The starting design was a 125-residue nanobody set against a putative NagC-like transcriptional regulator from Gammaproteobacteria, possibly just one domain of it.

Target sequence: MQRTGFNNARVRQANKSIFLSHLWREKQLSKSQLSQLTGLSIPAVSNILAELLSEGLIGHSTEHLSKRGVNSGSYQIPSTAPGHCA

Starting nanobody: QVQLVESGGGLVQTGGSLRLSCAASGRTSNIIIVGWFRQAPGKEREFVSSIVNLVTPTFYANSVKGRFTISRDNAKNTVYLQMNSLKAEDTAVYYCAALVVVGRPGGVGRLIDYWGQGTQVTVSS

Predicted complex (target, then binder):
Amino acid sequence: MQRTGFNNARVRQANKSIFLSHLWREKQLSKSQLSQLTGLSIPAVSNILAELLSEGLIGHSTEHLSKRGVNSGSYQIPSTAPGHCA
Amino acid sequence: QVQLVESGGGLVQTGGSLRLSCAASGRTSNIIIVGWFRQAPGKEREFVSSIVNLVTPTFYANSVKGRFTISRDNAKNTVYLQMNSLKAEDTAVYYCAALVVVGRPGGVGRLIDYWGQGTQVTVSS
């Protein structure tokens, strides 16, 4: 998937929803994992994540870093209460 | 408040097909993503497929790629999972789930998921 060059409100909202889909499916993902999954550059991924963080929709954790290596941190959708089938 | 009702499960032979439906009602405009998950006896619930509300991409677990297709009918607020070439390993309860945004747009928000009751799919050899 190629998602480059477009910077309008519809593309930005689509990218946020795609990121949420990946995070909803996976327990947590790093910036590099999201870059690999979406084909977006690290700076573009960082911008989308910053917006989702500012909206309160996701969290960022630095837990589970290796003893030596990359300090990438990970992002997740915070725990949610289950919905009910009415 | 979002309600999800699955249908279309049943007993089918290996190699057969089934189409699951997930009908959504309530505040459906707040749904961002609809997904299918499944849980076999004694196993954890696992992701099957998802579709994003506004745009194109669909996602599939590797075990179902090429056999399952997710689609949407916006007029009916219904998401479908077409399951072809079914295998015994596909036997499970299939759940529809929706990820919903609540709270103020552009301010502090929150994501809540809603789940249907599940529909049994049994694939016999």

Numbering is sequential along each chain and follows no antibody scheme. All structures and binding effects here were computed, not measured.

The nanobody sat across a helical stretch of the target. Its I33, F37, A97, L99 and D113 surrounded target W24, while CDR2 covered target A14 to H22 and framework F47 met target R25. CDR3 also reached target E55, L57, I77 and T80. Each trial was made on the best design so far, called the baseline.

## Trial 1: I33V+G35Q

In CDR1, I33 lay against target L20, S21 and W24, and G35 grazed W24. Predicted affinity decreased sharply, and the variant could not be placed reliably. A long glutamine may have lacked room beside target W24, though the swaps were not separated.

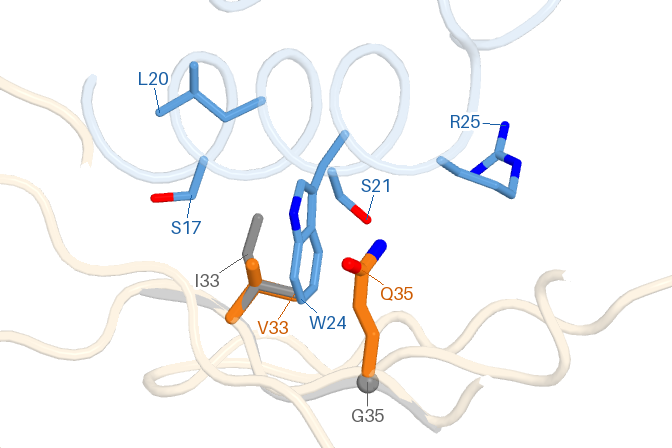
I33V+G35Q overlaid on the earlier pose near target L20, S21 and W24, with old side chains gray, new ones orange and target residues blue. Throughout, dashed lines are the polar contacts of just the one model drawn; the text counts only contacts that most of the models share.

## Trial 2: F59S+L99Y+L111T+D113S

F59 in CDR2 covered target I18, S21 and H22. In CDR3, L99 and D113 touched target W24, D113 hydrogen-bonded to target T80, and L111 met target L20, L57 and I77. The calculation strongly disfavored the set and gave no dependable complex. Making three hydrophobic contacts more polar at once probably cost too much.

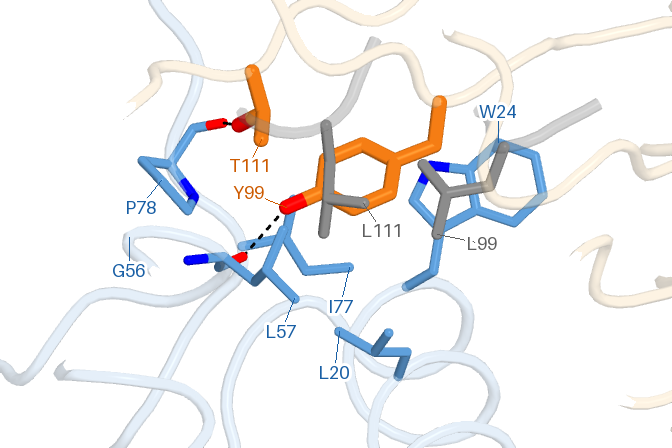
L111T+L99Y near target L20, W24, L57 and I77.

## Trial 3: F59L+A98N

F59 rested on target I18, S21 and H22, while A98 in CDR3 only brushed target W24. Predicted affinity was about unchanged, so the baseline stayed. Leucine still reached target S21 and H22, and binder T56 picked up target I18, perhaps compensating for the missing ring.

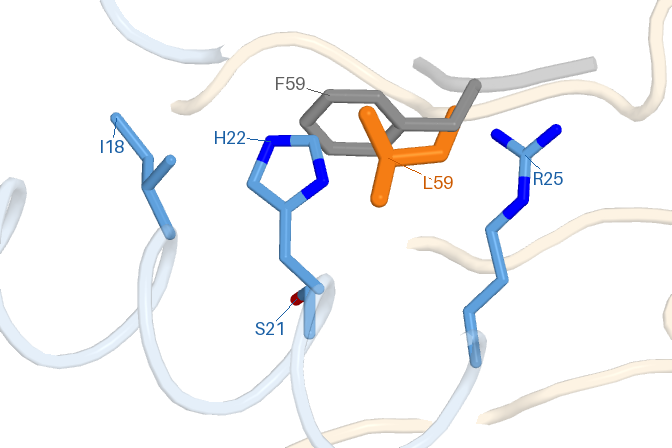
F59L beside target I18, S21 and H22.

## Trial 4: L54M+L99W

L54 in CDR2 made a glancing contact with target Q13, and L99 leaned on target W24. The pair was predicted to diminish binding greatly. No trustworthy arrangement emerged, but crowding from the much larger tryptophan was a plausible cause.

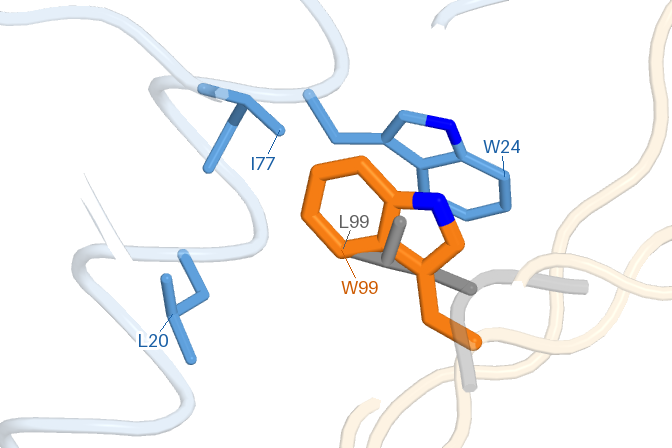
L99W among target L20, W24 and I77.

## Trial 5: V108R+G109L

Both CDR3 positions faced target E55, with V108 skimming it and G109 forming a backbone-to-backbone hydrogen bond. Predicted affinity increased, and both swaps entered the baseline. R108 now lightly touched target G56, while L109 brushed target E55, G56 and L57 without the hydrogen bond. These faint contacts did not explain the gain.

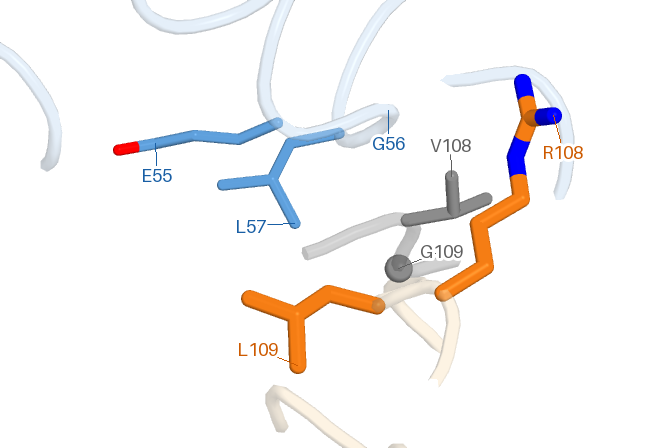
V108R+G109L next to target E55, G56 and L57.

## Trial 6: I32F+V52E+F59L+A97L

I32 grazed target L20, and V52 grazed target S17 and S21. F59 sat on target S21 and H22, and A97 on target W24. This combination was heavily disfavored by the calculation, with no reliable docking. Burying a charge at 52 or crowding the target tryptophan from 97 could have been responsible.

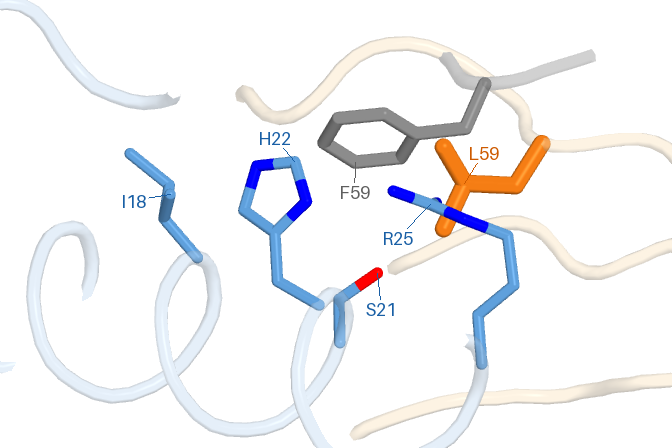
F59L with target I18, S21, H22 and R25.

## Trial 7: L99Y+L111I

L99 contacted target W24. L111 nestled among target L20, L57 and I77, with a backbone hydrogen bond to target S79. A large decrease in predicted affinity followed, and the binding geometry was unresolved. Tyrosine may have been too bulky, or isoleucine's branch near the backbone may have disturbed the loop.

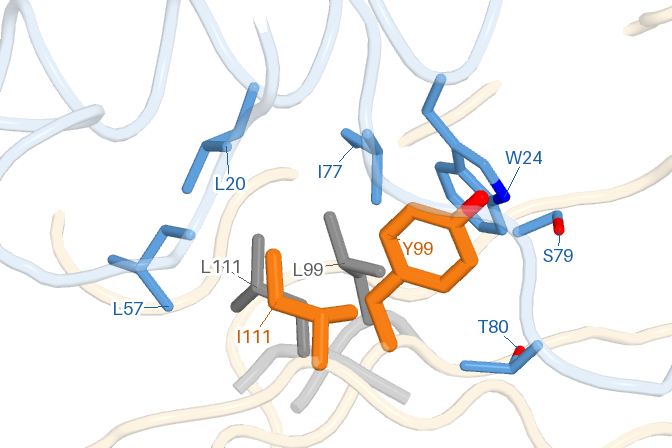
L99Y+L111I near target L20, W24, I77 and S79.

## Trial 8: V34T+L99I

V34 in CDR1 had marginal contact with target W24, while L99 pressed against it. The swaps were predicted to diminish binding. I99 still met that tryptophan, but binder D113 lost its packing and hydrogen bond there. Binder L109 gained a backbone bond to target E55 and contact with target L57, apparently too little to offset the looser fit around the tryptophan.

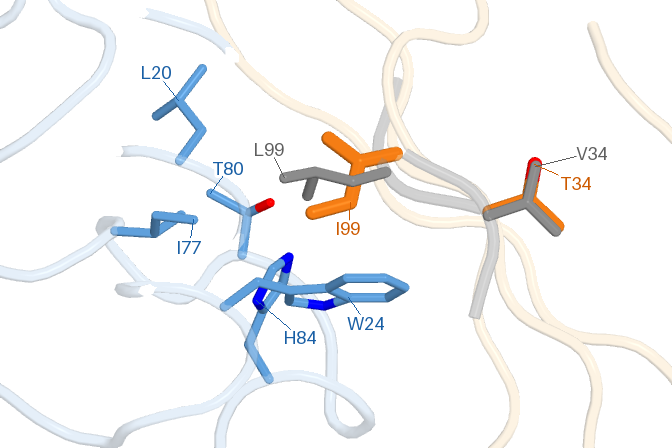
V34T+L99I around target L20, W24 and I77.

## Trial 9: G35Y+V55L+L99I+R108M

G35 and R108 lightly touched target W24 and G56, respectively. V55 rested on target A14, and L99 on target W24. Predicted affinity decreased steeply, leaving no credible complex to inspect. Fitting a tyrosine into a glycine's space was one likely difficulty.

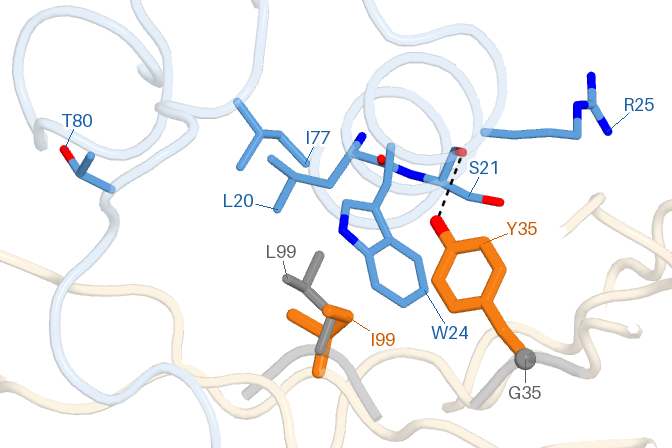
G35Y+L99I near target L20, S21, W24 and R25.

## Trial 10: I33Y+L109P

I33 fitted against target L20, S21 and W24, and L109 skimmed target E55, G56 and L57. The calculation disfavored the pair by a wide margin and could not settle on a placement. Tyrosine may have overfilled the helix contact, while proline may have restricted the CDR3 backbone.

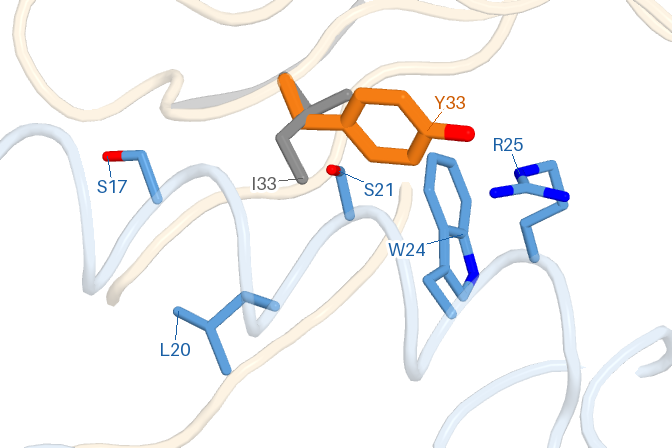
I33Y facing target L20, S21 and W24.

## Trial 11: A98Y+L99I

Both residues adjoined target W24, A98 loosely and L99 closely. Binding was predicted to diminish greatly. Y98 found no lasting contact, while I99 stayed on the tryptophan. Binder R108 and L109 gained hydrogen bonds to target S54 and E55, but binder S50 lost its bond to target S21, F59 its packing on that serine, and D113 its bond to target W24. The helix contacts seemed to matter more here.

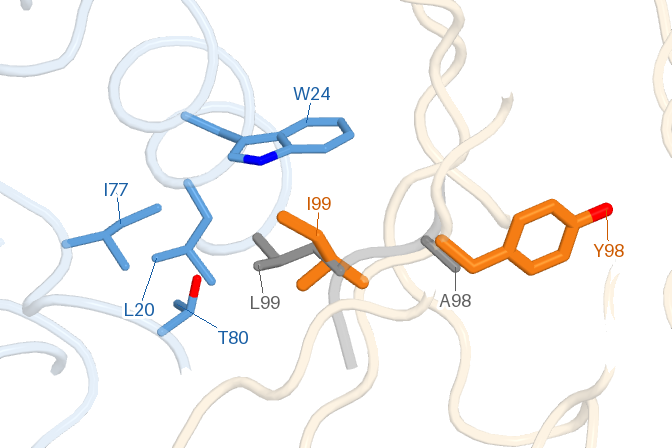
A98Y+L99I beside target L20, W24 and T80.

## Trial 12: L54I+L99F+R110K+L111Y

L54 met target Q13, L99 met target W24, and R110 brushed target L57. L111 occupied the target's L20, L57 and I77 patch and bonded to target S79. The set was strongly disfavored by the calculation, and its position on the target was uncertain. Two aromatic rings probably exceeded the space that had held leucines.

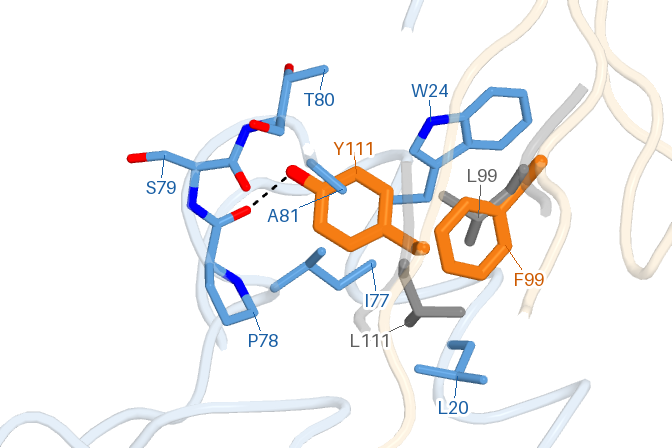
L99F+L111Y among target L20, W24, I77 and S79.

## Trial 13: F59L+A98P

F59 lay over target S21 and H22, and A98 sat at the fringe of target W24. Predicted affinity decreased drastically, with no convincing bound structure. Since F59L had been tolerated in trial 3, suspicion fell on proline, which removes a backbone hydrogen-bond donor and could have distorted the base of CDR3.

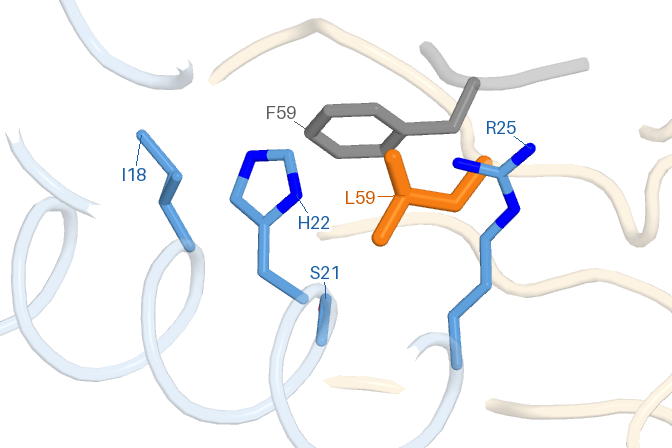
F59L alongside target S21, H22 and R25.

## Trial 14: G35N+S50N+P57L+D113V

G35 grazed target W24, which D113 both touched and hydrogen-bonded. S50 bonded to target S21, and P57 rested on target I18. Predicted affinity held roughly level, and the swaps were not kept. N35 and V113 both lay against the tryptophan, N50 retained the serine bond, and the new leucine covered target I18. Binder L54 gained target A14 as F59 lost target S21. Added packing may have balanced the lost interactions.

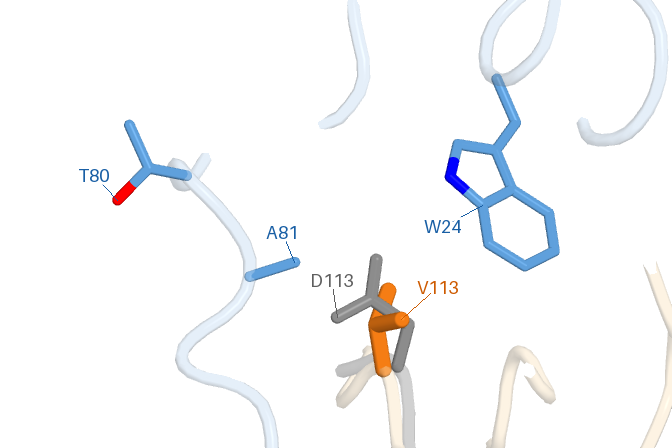
D113V near target W24, T80 and A81.

## Trial 15: I33V+L54T

I33 spanned target L20, S21 and W24, and L54 touched target Q13. The pair was predicted to boost binding and joined the baseline. V33 kept target S21 and W24, while T54 only brushed target S17. Binder I32 gained target S17 and L99 gained target L20 and I77, although S50 and F59 lost their hold on target S21. Smaller side chains may have let the interface resettle. The result also pointed toward G35Q as the problem in trial 1.

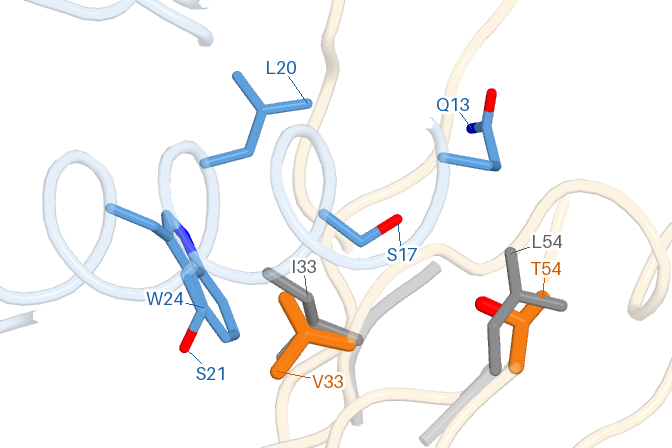
I33V+L54T with target Q13, S17, S21 and W24.

## Trial 16: N53L+T54L+T56D+L111A

In CDR2, N53 and T56 had no persistent target contact, and T54 skimmed target S17. L111 lay on target L20, L57 and I77. The calculation favored the set, which was carried forward.

The restored L54 met target Q13 and A14, while L53 and D56 made no steady contact. A111 gave up the hydrophobic patch but formed a backbone hydrogen bond to target S79. Binder V52 gained target I18, V101 reached target L57, and L109 bonded to the backbone of target E55, while I32 left target S17. Alanine may have let CDR3 seat differently, but no single swap could be credited.

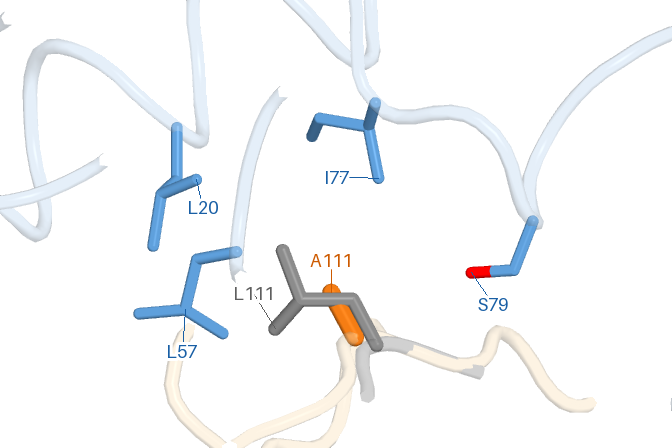
L111A beside target L20, L57, I77 and S79.

## The resulting design

Best design overall: QVQLVESGGGLVQTGGSLRLSCAASGRTSNIIVVGWFRQAPGKEREFVSSIVLLVDPTFYANSVKGRFTISRDNAKNTVYLQMNSLKAEDTAVYYCAALVVVGRPGGRLRAIDYWGQGTQVTVSS

It carried I33V+N53L+T56D+V108R+G109L+L111A. Its predicted affinity was far above that of the start, and its interface was modelled with confidence.

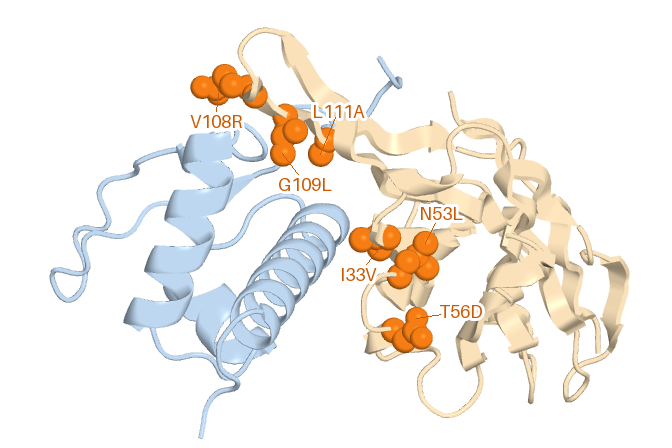
The whole final complex, with the target pale blue, the binder pale orange and side chains that differ from the start as orange spheres.

The predictions favored a snug, mostly hydrophobic enclosure for target W24, built from binder V33, F37, A97 and L99, with D113 adding a hydrogen bond. Leucine looked safest at 99: every variant replacing it was disfavored, although each carried other swaps too.

Along the target helix, the favored design used nonpolar side chains at binder 47, 52, 54, 55, 57 and 59. In CDR3, it paired aliphatic V101 and L109 against target L57 with backbone hydrogen bonds from binder 109 and 111 to target E55 and S79, and alanine sufficed at 111.

On the evidence of combined swaps, the predictions argued against aromatics at binder 33, 98, 99 and 111, glutamine or tyrosine at 35, and proline at 98 or 109.